The target was an aminotransferase from Bacteroidota.

Target sequence: MAEYHVKSNNSLSFEITKSSQLVGSLTYKSWFTFNAEIETAEHQRYQIEPKGFWGTTIELKNGEQVLLKFRMNWTGEIVIQTSFNGMKNGYVFKHRGVFKDSFVLTDQEGIELLVLKPNLSWKLMNYEYQIITTEHFETFPNKEILLITALHCANYYMSMMVGAVI

Starting minibinder sequence: LTREIFRLVLEIAENADDDDEEEHEAQAEEFKRLVQQFARRTGLSLREAARVLYRRFMREYPNNGRAIQVFFILLRRVLA

Co-folded model of the target and the binder:
Amino acid sequence: MAEYHVKSNNSLSFEITKSSQLVGSLTYKSWFTFNAEIETAEHQRYQIEPKGFWGTTIELKNGEQVLLKFRMNWTGEIVIQTSFNGMKNGYVFKHRGVFKDSFVLTDQEGIELLVLKPNLSWKLMNYEYQIITTEHFETFPNKEILLITALHCANYYMSMMVGAVI
Amino acid sequence: LTREIFRLVLEIAENADDDDEEEHEAQAEEFKRLVQQFARRTGLSLREAARVLYRRFMREYPNNGRAIQVFFILLRRVLA
């Protein structure tokens, strides 16, 4: 089990720390396209890009290599498919409860891997999160990429549900 | 007019993965025109009109995540 903290000063750039040490960052190019860049503490860079005319499928890429795809299903959950080192896995990102202000990432069997809790002042455009992971998640070789992807999914969901950028 | 806007959004959501870029562009322009018309008829600013329409859509189709996503994208294009 581990605890991560996310903060942002301008709603376009998010920094993730664990015990005050940088884990990575998520930076949006524009509010209108959801194009983003992930950078890890080791300075590895990944691009998040919407695909298709409407941008309903989103890809996470290292150069030309697609590592992860996600899209929202008909019930509003975000289905994530990864391909790390040729190994394919699936995850589901979803909002937990109408009155509980949290998000959960699960595997395909519904086993919880992490929880993101937004800061209570989201209506003041203060984009902070607390992320709590399971011991099982902490064993994942690509956990940082998944962690930052879950943050992007939370931002995307909050933008839609709050409608603040409309 | 509201029902016409919602019907267009649902149509776009159903066909979002098609390769017809020219049809998608035409649909985006038609959506923009309809939202602008709604703003004029209601006396609302464009942004206020977008917010009213979005909240009404989410109320009417709360379980259609794909359509809500498409509506969100479309409104952001109008307001850009």

All structures and changes in binding described here were computed, not measured.

## Variant 1: Q69→G and I73→M

Q69→G and I73→M, both in binder helix 4, gave a variant predicted to bind worse than the starting design, which remained the baseline. Q69 had lain against target T56, Y156 and M160 and hydrogen-bonded to Y156, while I73 had touched target W54. The variant could not be placed reliably on the target. Glycine removes the hydrogen-bonding side chain and tends to destabilize helices, a plausible cause, although I73→M may have contributed.

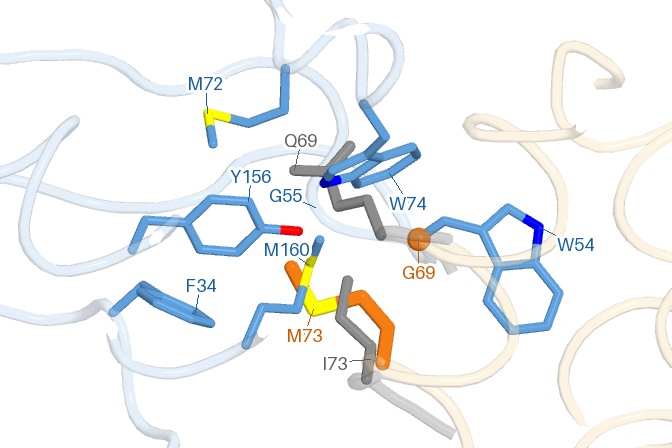
Q69→G and I73→M near target W54, Y156 and M160, with old side chains in gray, new ones in orange and target residues in blue. Each close-up shows one of several predicted models, with close polar atoms joined by dashes; only those that persist from model to model count as bonds in the text.

## Variant 2: I12→T and E23→L

With I12→T in helix 1 and E23→L in helix 2, the binder was predicted to bind worse, and the pair was dropped. I12 had rested against target W54, whereas E23 had made no consistent contact. The new binding geometry was uncertain, so the contacts could not show whether the smaller, more polar threonine, the swap of a charge for leucine, or the combination was responsible.

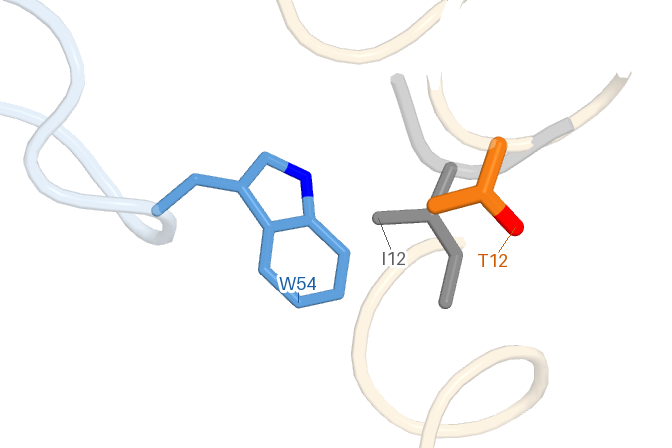
I12→T beside target W54.

## Variant 3: H24→Q and N63→H

H24→Q in helix 2 and the loop mutation N63→H left predicted binding about the same, and neither was kept. Glutamine preserved the histidine's contacts with target F53 and W54 but lost its hydrogen bond to W54, while binder A28 gained contact with F53. Position 63 only grazed target W74 and T75 with either side chain. The hydrogen bond therefore seemed dispensable here.

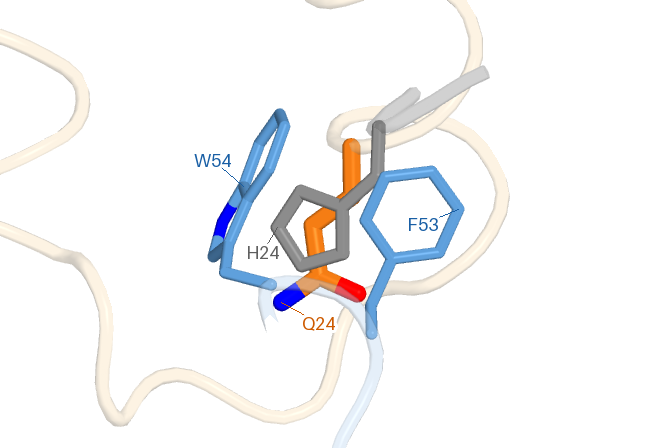
H24→Q beside target F53 and W54.

## Variant 4: A16→S and R76→L

The variant carrying A16→S in a loop and R76→L in helix 4 was predicted to bind about as well as the baseline and was set aside. Serine only brushed target W54, where alanine had made firmer contact. Leucine retained the arginine's contact with target F32 but not with F34. Elsewhere, binder R66 gained a hydrogen bond to the backbone of target M72, and binder E21 lost contact with target F53. These shifts may have offset one another.

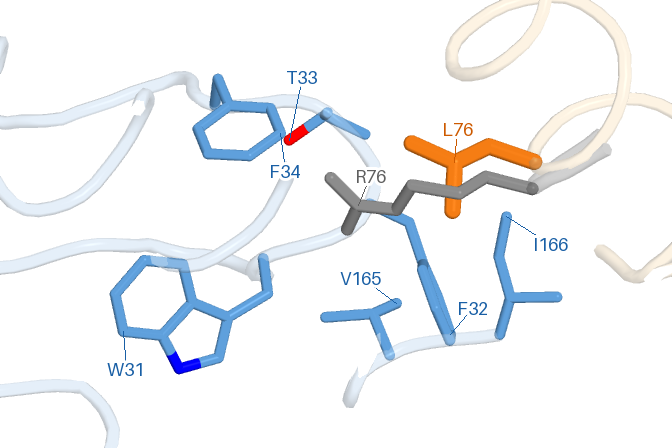
R76→L near target F32, F34, V165 and I166.

## Variant 5: I73→Y and L79→I

Pairing I73→Y with L79→I in helix 4 made predicted binding worse, so the baseline stood. I73 had sat against target W54 and L79 against target I166, but no dependable arrangement emerged for the variant. Tyrosine may have been too bulky beside the tryptophan, or the β-branched isoleucine may have suited the helix less well than leucine.

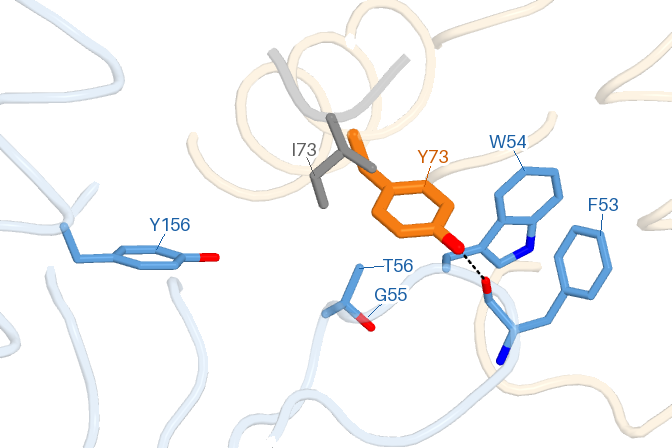
I73→Y near target F53, W54, T56 and Y156.

## Variant 6: A80→Q

A80→Q, at the binder's C-terminus, made no appreciable difference to predicted binding and was not adopted. Neither alanine nor glutamine held a consistent contact with the target, which probably explains why a longer, polar side chain mattered so little.

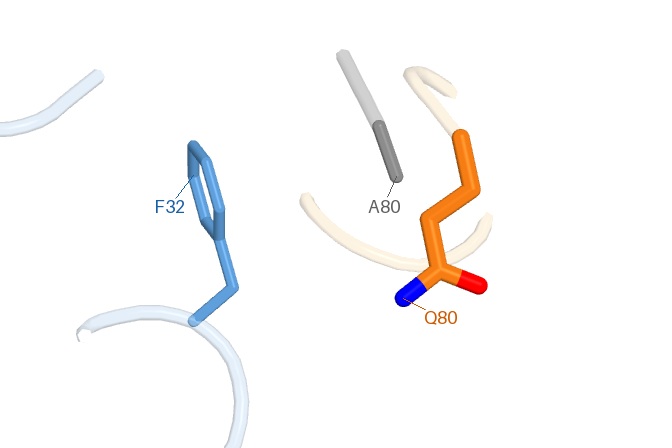
A80→Q shown with target F32.

## Variant 7: H24→S

On its own, H24→S in helix 2 was predicted to bind much like the baseline, which was retained. Serine, like histidine, touched target F53 and W54 and hydrogen-bonded to W54, and binder A28 picked up a contact with F53. A small polar side chain could apparently stand in for the histidine ring.

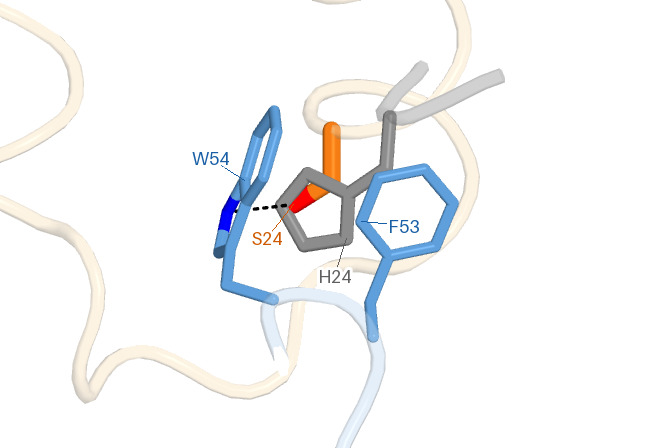
H24→S beside target F53 and W54.

## Variant 8: H24→F and R76→F

H24→F in helix 2 and R76→F in helix 4 produced a binder predicted to bind worse, and both were discarded. H24 had engaged target F53 and W54, and R76 had lain along target F32 and F34. The variant's position on the target was unresolved. Aromatic neighbours do not guarantee room for another ring, and a rigid phenyl group with no hydrogen-bond donor may have fitted poorly at either site.

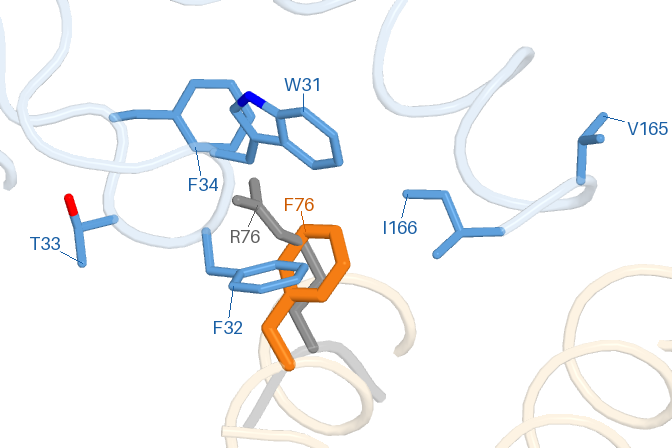
R76→F near target W31, F32 and F34.

## Variant 9: H24→V and Y54→R

Predicted binding worsened with H24→V in helix 2 and Y54→R in helix 3, and the pair was not kept. Binder Y54 had contacted target M160 and I166 and hydrogen-bonded to the M160 backbone, while H24 had hydrogen-bonded to target W54. No reliable complex was obtained for the variant. A flexible, charged arginine was plausibly a poor substitute for a ring among nonpolar side chains, though valine also removed the polar group at position 24.

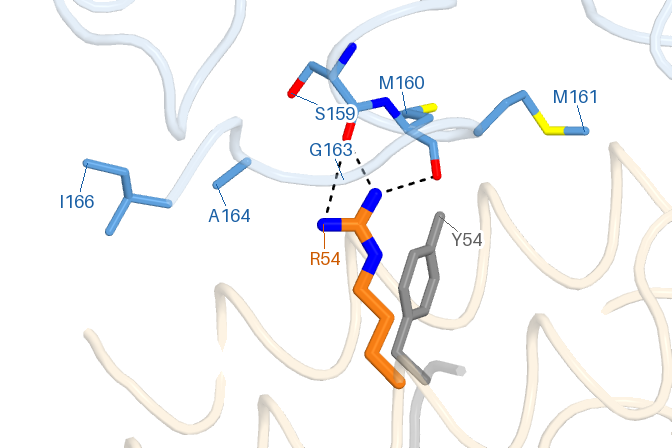
Y54→R near target M160, G163 and I166.

## Variant 10: D17→E

The loop mutation D17→E was predicted to bind neither better nor worse, so aspartate stayed. D17 had formed a salt bridge with target R71, whereas the longer glutamate hydrogen-bonded to target T56. Binder R66 also gained a hydrogen bond to the backbone of target M72. The new polar contacts may have compensated for the lost ion pair.

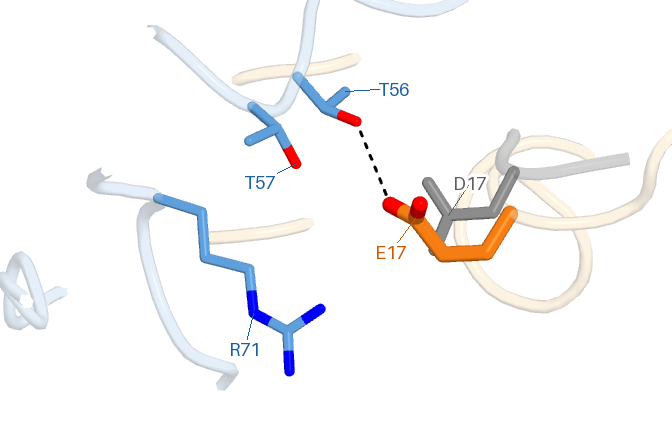
D17→E near target T56 and R71.

## Variant 11: M58→Q

M58→Q in helix 3 left predicted binding essentially unchanged and was not carried forward. Methionine had leaned against target M161, while glutamine used its amide to hydrogen-bond to that residue's backbone. Binder A28 also gained contact with target F53. Exchanging a nonpolar contact for a polar one appeared to be an even trade.

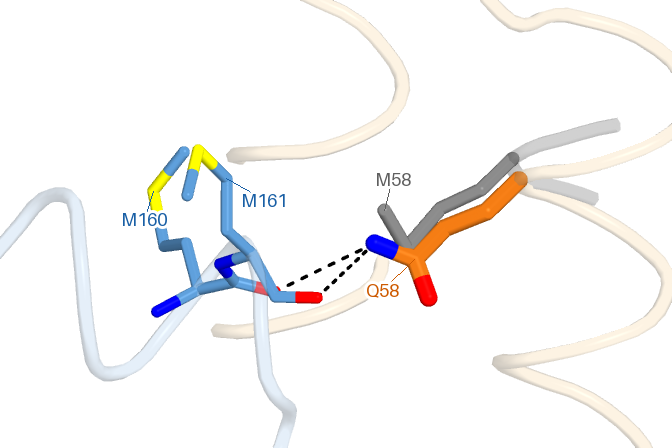
M58→Q beside target M160 and M161.

## Variant 12: R76→T and R77→F

After the adjacent helix 4 mutations R76→T and R77→F, the design was predicted to bind worse, and the baseline held. R76 had reached target F32 and F34, and R77 target F53. The variant's contacts could not be assigned with confidence. Arginine can lay its long chain across an aromatic ring while keeping its charged tip in water, an arrangement that neither replacement was likely to reproduce.

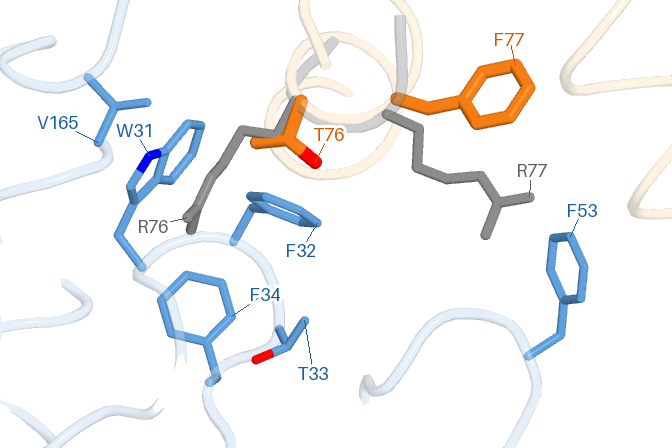
R76→T and R77→F near target F32, F34 and F53.

## Variant 13: E25→A and F71→A

With E25→A in helix 2 and F71→A in helix 4, the binder was predicted to bind better and became the new baseline. A25 touched target F53, as glutamate had, while position 71 made no consistent target contact before or after. Binder R66 gained contact with target T56, and binder R77 with target W54. Removing a negative charge beside the F53 ring may have helped, or losing the bulky F71 may have let helix 4 settle differently. Neither mutation was tested alone.

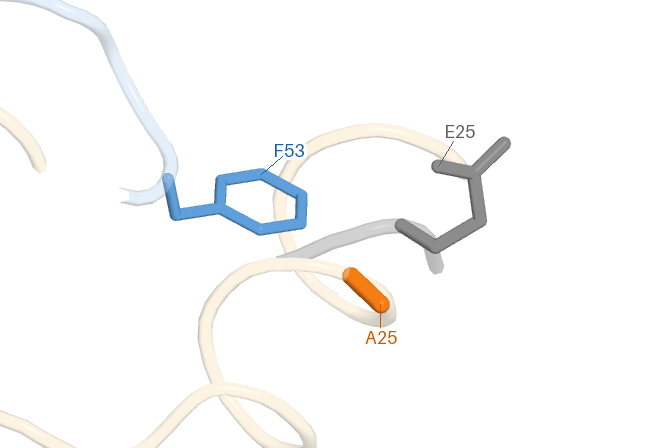
E25→A beside target F53.

## Variant 14: V70→M

V70→M in helix 4 gave a variant predicted to bind far better, and it joined E25→A and F71→A in the baseline. Valine had made no lasting contact with the target, but methionine reached target W54. Binder R66 also exchanged its contact with target T56 for contacts with M72 and N73. The long, flexible, nonpolar side chain probably covered more of the tryptophan ring, and methionine also suits a helix better than valine does.

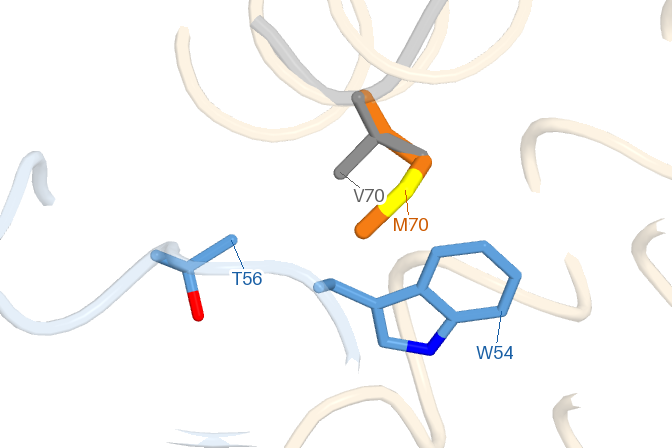
V70→M near target W54 and T56.

## Variant 15: M58→Q and A80→Q

Combining M58→Q in helix 3 with the terminal A80→Q left predicted binding level with the updated baseline, so neither was retained. Position 58 now only skimmed target M160 and M161 with either side chain, and Q80 made a glancing contact with target F32. Binder R55 gained a hydrogen bond to the backbone of target V162, and binder R76 reached target V165, but these additions brought no clear predicted benefit.

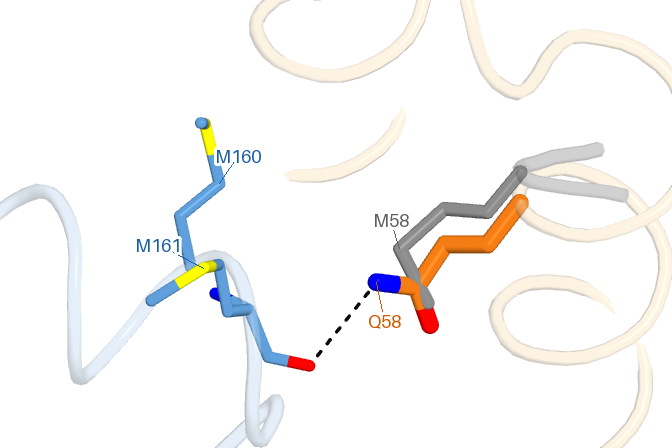
M58→Q shown with target M160 and M161.

## Variant 16: I12→T and A80→Q

The variant with I12→T in helix 1 and A80→Q at the terminus was predicted to bind about equally well, and the baseline did not change. Threonine maintained the isoleucine's contact with target W54, Q80 came to rest against target F32, and binder R76 gained contact with target V165. Threonine's branched shape and methyl group seemed sufficient at position 12. That hinted at E23→L as the problem in variant 2, although the baseline had changed since then.

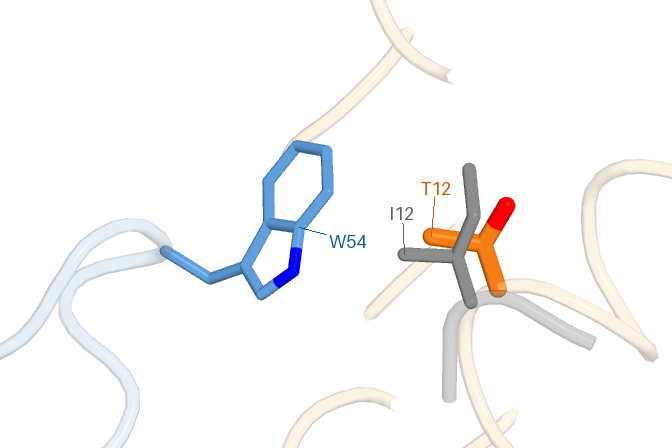
I12→T next to target W54.

## Variant 17: E21→R and R76→L

E21→R in helix 2 and R76→L in helix 4 had little net effect on predicted binding and were left out. R21 made only faint contact with target F53, which glutamate had lain against. In this baseline, R76 had touched target F32 and F34 and hydrogen-bonded to the backbones of W31 and F32. Leucine gave up those bonds and contacted target F32, V165 and I166, while binder R47 gained a hydrogen bond to the V165 backbone. The gains and losses may have cancelled.

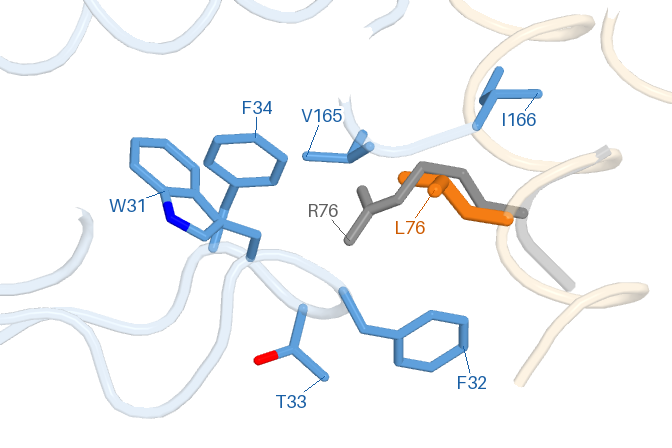
R76→L among target W31, F32, F34, V165 and I166.

## Variant 18: I12→T and R76→K

I12→T in helix 1 and R76→K in helix 4 yielded a design predicted to bind better, and both were kept. T12 stayed against target W54. Lysine retained the arginine's contact with target F32 and the hydrogen bond to its backbone, lost the interactions with W31 and F34, and reached V165. Binder R47 gained a hydrogen bond to the V165 backbone. Unlike leucine, lysine offers both a nonpolar stem and a hydrogen-bond donor. The neutral result of variant 16 made it the likelier contributor, but R76→K was never tested alone.

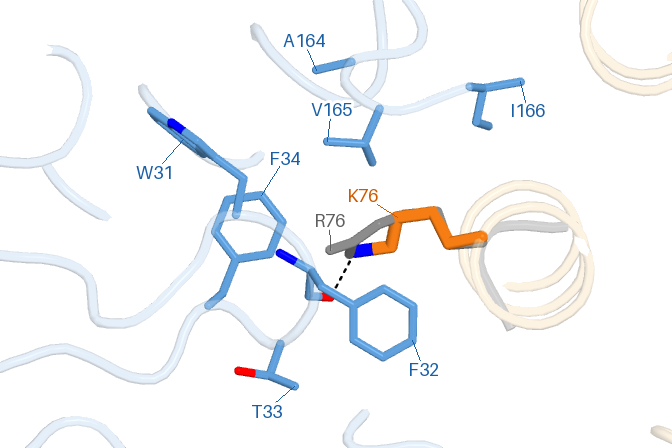
R76→K near target W31, F32, F34 and V165.

## What the target wanted from a binder

Variant 18 was the best design overall, carrying I12→T, E25→A, V70→M, F71→A and R76→K. It was predicted to bind far better than the starting design, and its interface was modelled with confidence.

Final sequence: LTREIFRLVLETAENADDDDEEEHAAQAEEFKRLVQQFARRTGLSLREAARVLYRRFMREYPNNGRAIQMAFILLKRVLA

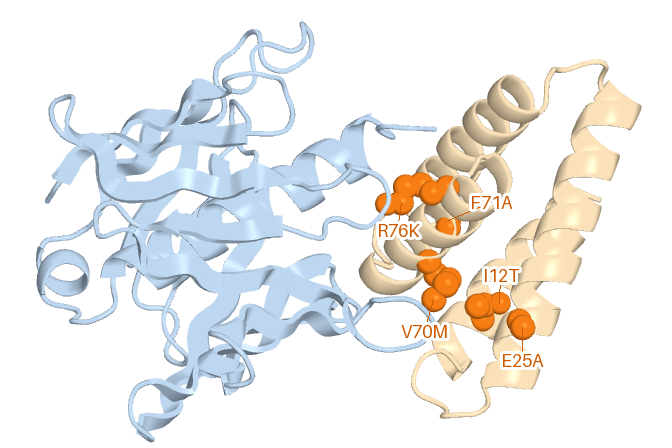
The whole final complex, with the target in pale blue, the binder in pale orange and side chains that differ from the start as orange spheres.

The predictions favored close nonpolar coverage of target F53 and W54. The clearest gain came from a long, flexible methionine at binder position 70, with T12, H24, A25, A28, L74 and R77 also lining these rings. Alanines at 25 and 71 were favored as a pair. Position 24 accepted polar histidine, glutamine or serine.

A second patch, around target M160 and I166, was covered by binder Y54, I68, F72, L75 and L79, suggesting a need for aromatic and aliphatic side chains. Hydrogen bonds accompanied them, from binder Q69 to target Y156 and from binder R47, R51 and Y54 to the target backbone. At position 76, the best design used lysine, which could both lie against target F32 and bond to its backbone. Elsewhere, binder D17 paired with target R71, and binder G65 made a backbone hydrogen bond with target W74.

The predictions disfavored variants with glycine at binder position 69, arginine at 54, methionine or tyrosine at 73, phenylalanine or valine at 24, and phenylalanine or threonine at 76, as well as those with E23→L, R77→F or L79→I. Each appeared only in a double mutant, so these were grounds for caution rather than individual verdicts. Glutamine at 58 or 80 brought no predicted advantage, even when it added a contact.